The starting design is an antibody Fv that sits across a patch of strands and loops on a DUF1828 domain-containing protein.

Target: MKTLNGKHGKLEKRRIWDVNKDMAKEIRFFASVLSCYTENDVLTIGIGNDPILPDRYLIISRFDDGEIDDSIGIQTYISEIEVANAIENIVLKKNSFTIDIKKKKENEVCARKIIINFDNIDTNLLVKYINEIFLNSSVKVIINI

Starting design: VH: QVQLQESGPGLVKPSETLSLTCTVSGFSISSYNWHWVRQAPGKGLEWLGVIYEDGVTEYNTPFTSRLTISVDTSKNQFSLKLSSVTAADTAVYYCARGAGGQIDHWGQGTLVTVSS VL: EIVLTQSPDFQSVTPKEKVTITCRASQSVKSSLHWYQQKPDQSPKLLIKHANQLESGIPSRFSGSGSGTDFTLTINSLEAEDAATYYCQQFRDFPFTFGQGTKLEIK

Structure prediction before any mutation:
Amino acid sequence: MKTLNGKHGKLEKRRIWDVNKDMAKEIRFFASVLSCYTENDVLTIGIGNDPILPDRYLIISRFDDGEIDDSIGIQTYISEIEVANAIENIVLKKNSFTIDIKKKKENEVCARKIIINFDNIDTNLLVKYINEIFLNSSVKVIINI
Amino acid sequence: QVQLQESGPGLVKPSETLSLTCTVSGFSISSYNWHWVRQAPGKGLEWLGVIYEDGVTEYNTPFTSRLTISVDTSKNQFSLKLSSVTAADTAVYYCARGAGGQIDHWGQGTLVTVSS
Amino acid sequence: EIVLTQSPDFQSVTPKEKVTITCRASQSVKSSLHWYQQKPDQSPKLLIKHANQLESGIPSRFSGSGSGTDFTLTINSLEAEDAATYYCQQFRDFPFTFGQGTKLEIK
């Protein structure tokens, strides 16, 4: 028998996290691995909890084409998809990296705010890539380290 | 250099609120995250919770209804309140500094006894 | 919540011997695991961070290994001052949890 008999009162069969209890839709995780690189003119920041198979991570990338804001994408371990033009502002501190997500993109990113508490990373490299990725973008960047 | 010092009453009556303050010197409290950990006599370490520089807290599950951690940046202090205490809350209480996910500096601990 | 189980609970050891302590997590913590030392009547002290990184000022006879669910703390050529209780701690998910501790005594 198919799973069709279980659809009474259910309009959604897909795995959907019910985040209505999480009023701020805030993601917070710990990271100790940083990977920043440029490949075929794509700038990438990867930050996570394992060098090979992270299960807590954030990826920010930029292509050098078209509209700048639409060329900046973000992905986390929650949504697992890259979402373009989703970042409103970022704050880098000595041991935290905070990303505020645009309200109109919160459902695609599955968050309004992402906070990464980190240690053991090359902060100078991270600052370099933040400055390059967000150059001439509308994203507000605050670096306090 | 970095010093954390717990202060507060060493004796608390059952059903009352345990209240402790941690005074931080050598570093600004707004630059790190701040933890409370306790250790019952002869037992292991038990993580109670953390407060971040932005006031966000995370509490260990058994304590979510009884525990409040707060910060006073003007005094460079953070505090713990644990309500409705019983003898099971008798422990040495440590305040500690977190740098990212590491607890890298600990206070010397203060014994709190819950007794009638 | 992630449960950390240490082995052994207690070990009586002779100076200069190699000591191995294990920590097993109920689910993968990747490399998000620390080791602490607590000497009698003292506060805990960070020894090993991120499973295998020696904290500054800690003697090189201490080392850590492992990833995922199985972790090991090793003391090569034990010293008398290493008599202490050792705890593993995970920080991958809240709540943070500690292992139950391993007490080492000098024989």

Binder residues carry the prefix H: (heavy chain) or L: (light chain), target residues carry none, and numbering is sequential along each chain. Every structure and outcome here is computed, not measured.

On the heavy side, H:E53 and H:D54 form salt bridges with K93 and R28, H:Y52 rests against R28 and N117, and H:G101 and H:Q102 hydrogen-bond to D119. On the light side, L:F91, L:F94 and L:F96 gather around F30, while L:K30, L:R92 and L:D93 meet the loop that carries D50, D55 and R56.

## Variant 1: L:92

The substitution is R to Y at position L:92, in CDR-L3. The arginine forms a salt bridge with D55 but also lies near the positive R56. Predicted binding is stronger, and the variant becomes the running best. The tyrosine lies against D55 and hydrogen-bonds to both D55 and R56. A neutral polar group probably suits this pair of opposite charges because it can engage one without repelling the other.

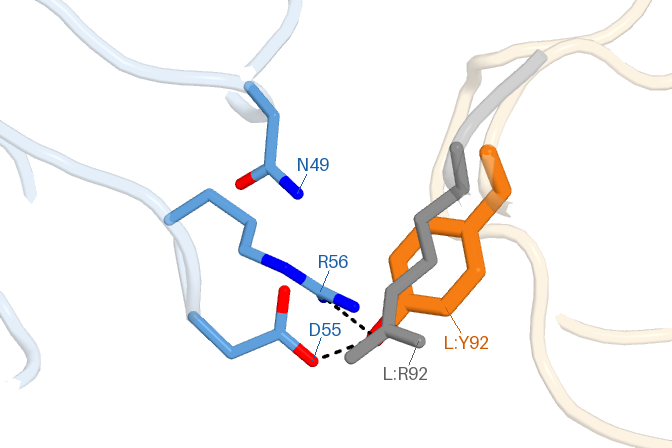
R to Y at position L:92, with the old side chain in gray, the new one in orange, and target residues N49, D55 and R56 in blue. The close-ups each come from a single predicted structure, whose polar contacts are dashed; the text follows the consensus of the predictions, so the two can differ.

## Variant 2: L:92

Y to F at position L:92 removes the hydroxyl from the tyrosine that bonds to D55 and R56. The variant comes out far behind in the prediction, so tyrosine stays. No reliable pose emerges, which leaves no contacts to inspect, but a wholly nonpolar ring is plausibly a poor partner for this charged loop.

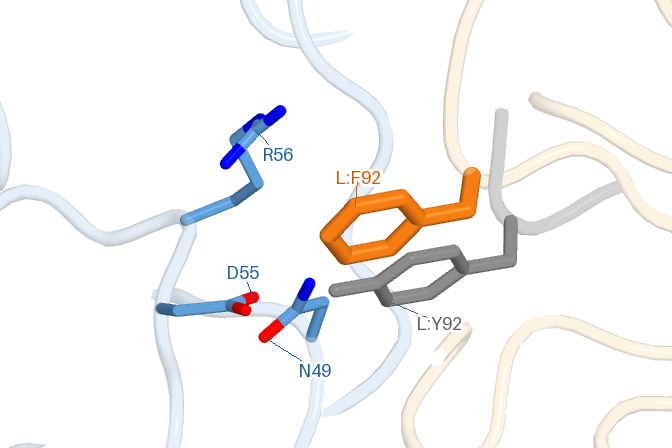
Y to F at position L:92, beside target residues N49, D55 and R56.

## Variant 3: L:96

F to I at position L:96 exchanges one of the CDR-L3 rings touching F30 for a branched aliphatic group. Predicted binding is essentially unchanged, and the running best keeps phenylalanine. The isoleucine has no consistent target contact, and L:F94 also leaves F30. Meanwhile H:N33 reaches F30, H:A99 touches D119, and L:K49 forms a salt bridge with D119, gains that may offset the losses.

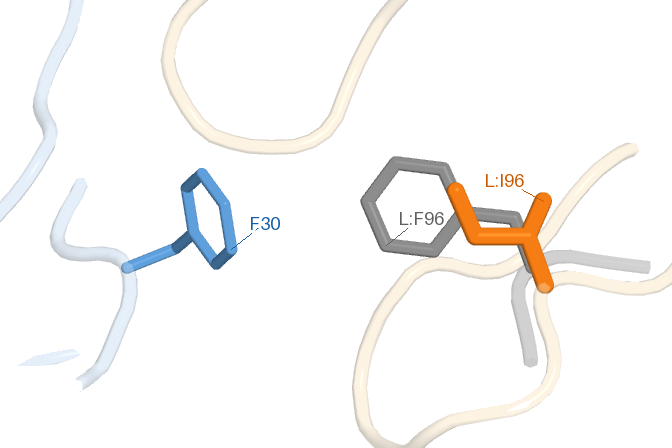
F to I at position L:96, with target residue F30.

## Variant 4: H:99

In CDR-H3, A to S at position H:99 adds a hydroxyl to a residue that only grazes N95, F118 and D119. The prediction puts it level with the running best, and it is not carried forward. Serine remains just as peripheral, although L:H50 gains a hydrogen bond to the target's S32. The added hydroxyl appears to find no partner on the target.

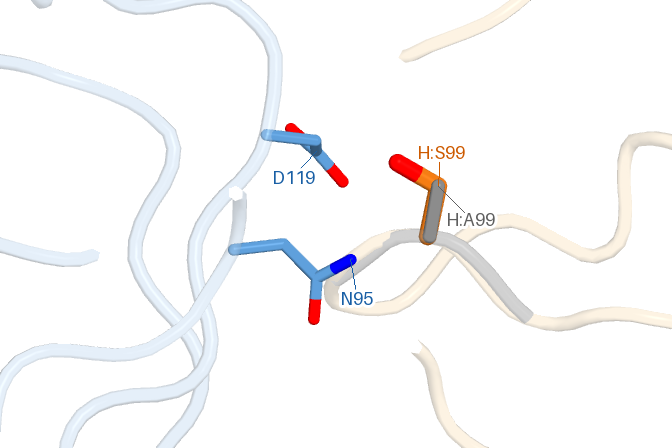
A to S at position H:99, near target residues N95 and D119.

## Variant 5: L:92

Y to H at position L:92 puts a smaller polar ring where tyrosine bonds to D55 and R56. Expected affinity is about the same, and tyrosine is retained. Histidine keeps the packing and hydrogen bond with D55 but not the bond to R56, while L:S31 gains a bond to the backbone of N49. Set beside phenylalanine, this suggests that a ring able to hydrogen-bond to D55 is what counts.

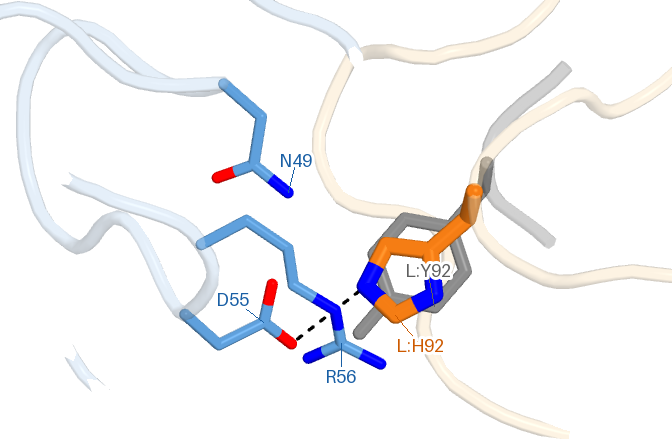
Y to H at position L:92, with target residues N49, D55 and R56.

## Variant 6: H:100

G to H at position H:100 introduces a side chain where CDR-H3 skims F30, N95 and the stretch from N117 to D119. The substitution is predicted to destabilize the complex and is dropped. Histidine does lean on F30, but the contact probably fails to repay the cost of fitting a ring into a tight space or losing glycine's backbone freedom.

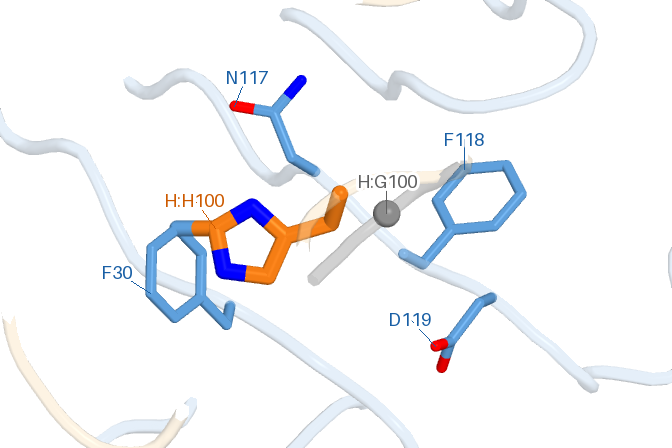
G to H at position H:100, among target residues F30, N117, F118 and D119.

## Variant 7: H:31

S to D at position H:31 places a negative charge on a CDR-H1 residue that scarcely reaches N95. This is expected to enhance affinity, and it joins the running best. The aspartate forms a salt bridge with K94, and pairing with that loop lysine is the likely benefit. Across the interface, L:S31 also picks up hydrogen bonds with D50 and the backbone of N49.

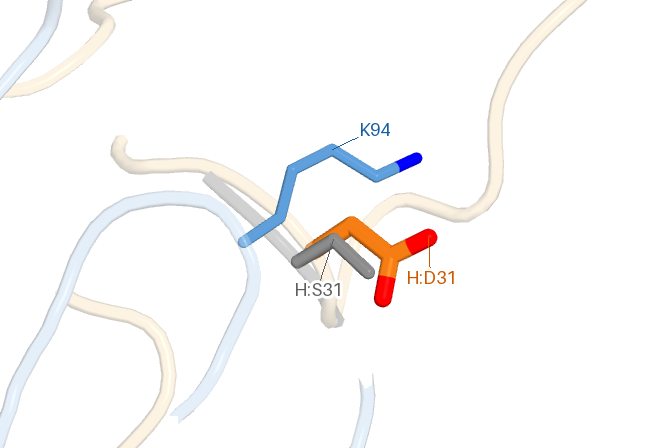
S to D at position H:31 beside target residue K94, with the old binder laid onto the new pose.

## Variant 8: L:30

The CDR-L1 substitution K to Y at position L:30 replaces a lysine that lies along D50 and D55 and hydrogen-bonds to the backbone of L53. Predicted binding is weaker, so lysine stays. Tyrosine still touches both aspartates but loses the L53 bond, and L:S31 loses its bond to D50, though L:K49 now engages N120. This acidic stretch seems to prefer a flexible, positively charged donor.

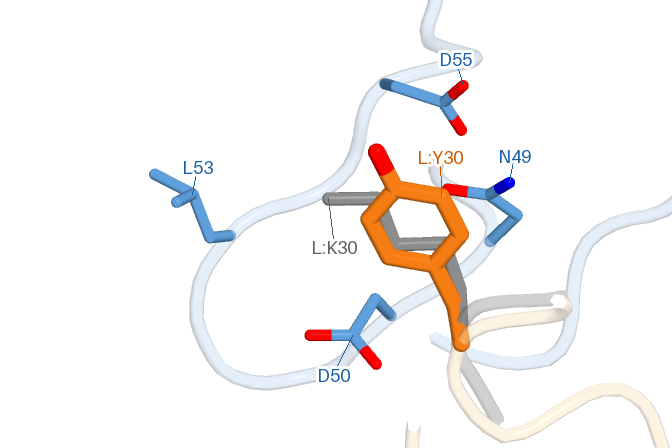
K to Y at position L:30, with target residues N49, D50, L53 and D55.

## Variant 9: H:32 and H:100

Two substitutions come together: Y to H at position H:32 and G to L at position H:100. In the running best, the tyrosine rests on N95 and the glycine shares a backbone-to-backbone hydrogen bond with F118. The pair is predicted to destabilize the complex severely, and neither is kept. The binder cannot be placed with confidence. Crowding at H:100 would agree with variant 6, but the two effects cannot be separated.

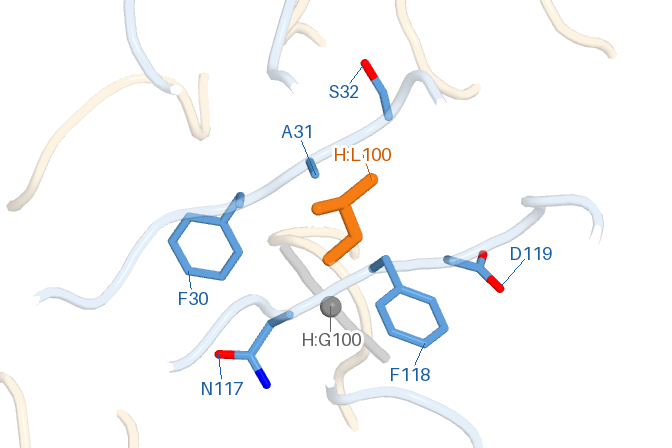
G to L at position H:100, with target residues F30, A31, S32, N117, F118 and D119.

## Variant 10: L:94

F to L at position L:94 swaps a CDR-L3 ring that contacts F30 for a smaller hydrophobic side chain. The variant comes out far ahead in the prediction and becomes the running best. Leucine itself holds no persistent target contact. Elsewhere, H:D31 settles against K94, H:E53 bonds to N117 and L:H50 bonds to S32, while H:D54 is no longer near the like-charged E26 and L:S31 loses its N49 bond. Less bulk may let the binder seat better, but the local contacts do not explain so large an effect.

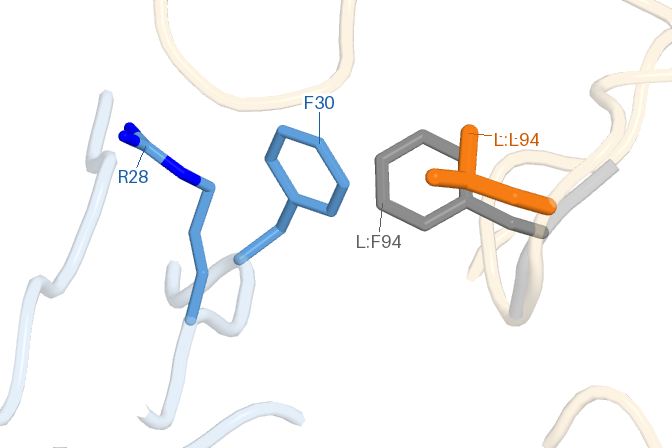
F to L at position L:94, near target residues R28 and F30.

## Variant 11: H:100

G to Y at position H:100 puts a large ring on the residue whose backbone pairs with that of F118. Predicted binding is much weaker, and glycine remains. Tyrosine presses on F30 and A31, but the F118 bond is gone, as is the bond from L:H50 to S32. As with histidine, a bulky side chain probably keeps CDR-H3 from lying close to the target strand.

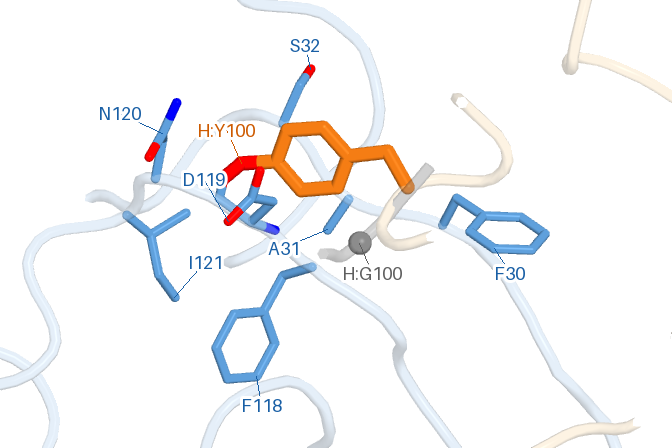
G to Y at position H:100, with target residues including F30, A31, S32 and F118.

## Variant 12: L:92

Y to F at position L:92 returns, now alongside H:D31 and L:L94, with the tyrosine still bonding to D55 and R56. It is expected to reduce affinity and is not adopted. Phenylalanine keeps the packing against D55 but makes neither hydrogen bond, and L:H50 loses its bond to S32. The penalty is milder than in variant 2, yet both point to a need for a polar group here.

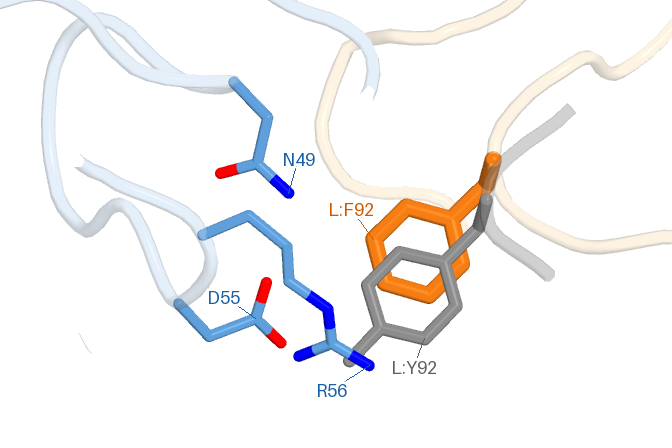
Y to F at position L:92, shown against target residues N49, D55 and R56.

## Variant 13: H:52 and L:30

This variant combines Y to F at position H:52 with K to R at position L:30. The CDR-H2 tyrosine contacts R28, F30 and N117, while the lysine touches D50 and D55 and bonds to the L53 backbone. Together they are predicted to stabilize the complex, and both enter the running best.

Each new residue keeps its predecessor's contacts, and arginine adds a salt bridge with D55. In addition, L:L94 reaches F30, L:Y92 rests on R56 and L:S31 regains its N49 bond, while H:E53 loses its bond to N117. The salt bridge is a plausible contributor, but neither substitution is tested alone.

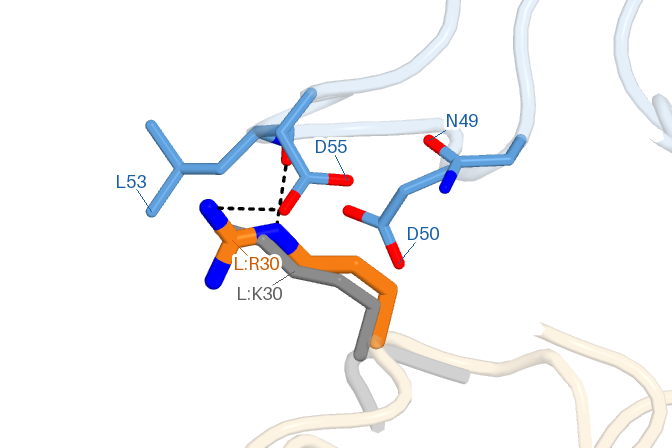
K to R at position L:30, with target residues N49, D50, L53 and D55.

## Variant 14: H:101 and L:32

G to D at position H:101 is paired with S to Y at position L:32. The glycine's backbone hydrogen-bonds to D119, and the serine only brushes N49. The pair is expected to reduce affinity sharply, so the running best stands.

Both new side chains press on F30, and the tyrosine also bonds to its backbone and touches N49. The pose shifts, and the bond from H:101 to D119 disappears. H:E53 trades its S96 hydrogen bond for a salt bridge with R28, while H:F52 and H:Q102 lose packing against N117 and D119, respectively. Added bulk near F30 or an acid near D119 could be responsible, though neither substitution can be singled out.

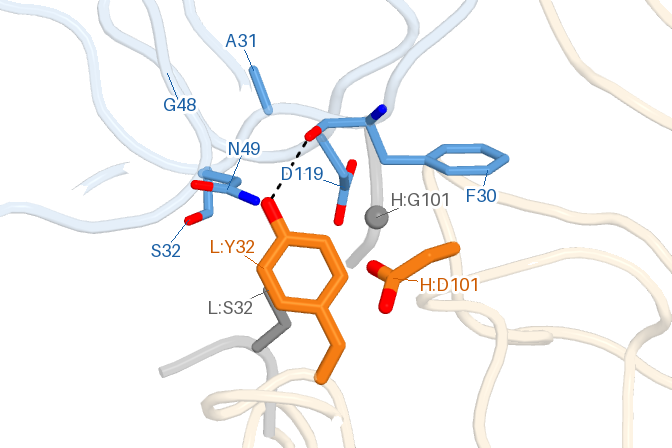
S to Y at position L:32 and G to D at position H:101, with target residues including F30, N49 and D119.

## The overall best and what the target wants

Variant 13 is the overall best, with predicted binding far stronger than that of the starting design. It carries H:D31, H:F52, L:R30, L:Y92 and L:L94, and its interface is modelled with confidence.

Final design: VH: QVQLQESGPGLVKPSETLSLTCTVSGFSISDYNWHWVRQAPGKGLEWLGVIFEDGVTEYNTPFTSRLTISVDTSKNQFSLKLSSVTAADTAVYYCARGAGGQIDHWGQGTLVTVSS VL: EIVLTQSPDFQSVTPKEKVTITCRASQSVRSSLHWYQQKPDQSPKLLIKHANQLESGIPSRFSGSGSGTDFTLTINSLEAEDAATYYCQQFYDLPFTFGQGTKLEIK

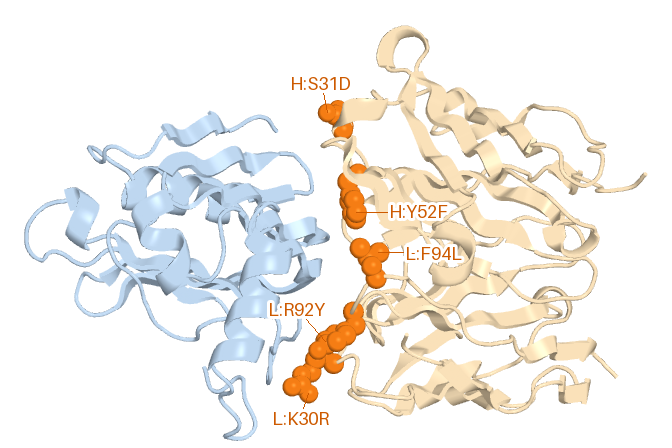
The whole final complex, with the target in pale blue, the binder in pale orange, and side chains that differ from the start as orange spheres.

Along the loop from N49 to R56, the predictions favor a positive side chain at L:30 and a hydrogen-bonding ring, tyrosine or histidine, at L:92. L:S31 and the salt bridge from L:D93 to R56 complete that edge. On the heavy side, they favor acids facing the target's basic residues, H:D31 at K94 and H:D54 at R28.

F30 is met by hydrophobic side chains at H:52, L:91, L:94 and L:96, with leucine much preferred to phenylalanine at L:94 and isoleucine tolerated at L:96. D119 takes hydrogen bonds from H:Q102, L:H50 and the backbone of H:G101, and the neighboring H:100 does best as glycine among the residues tried.

The predictions argue against bulk at H:100, phenylalanine or arginine at L:92, tyrosine at L:30, and aspartate at H:101 combined with tyrosine at L:32. Extra contact with F30 brings no predicted benefit when it comes at the expense of CDR-H3's backbone hydrogen bonds.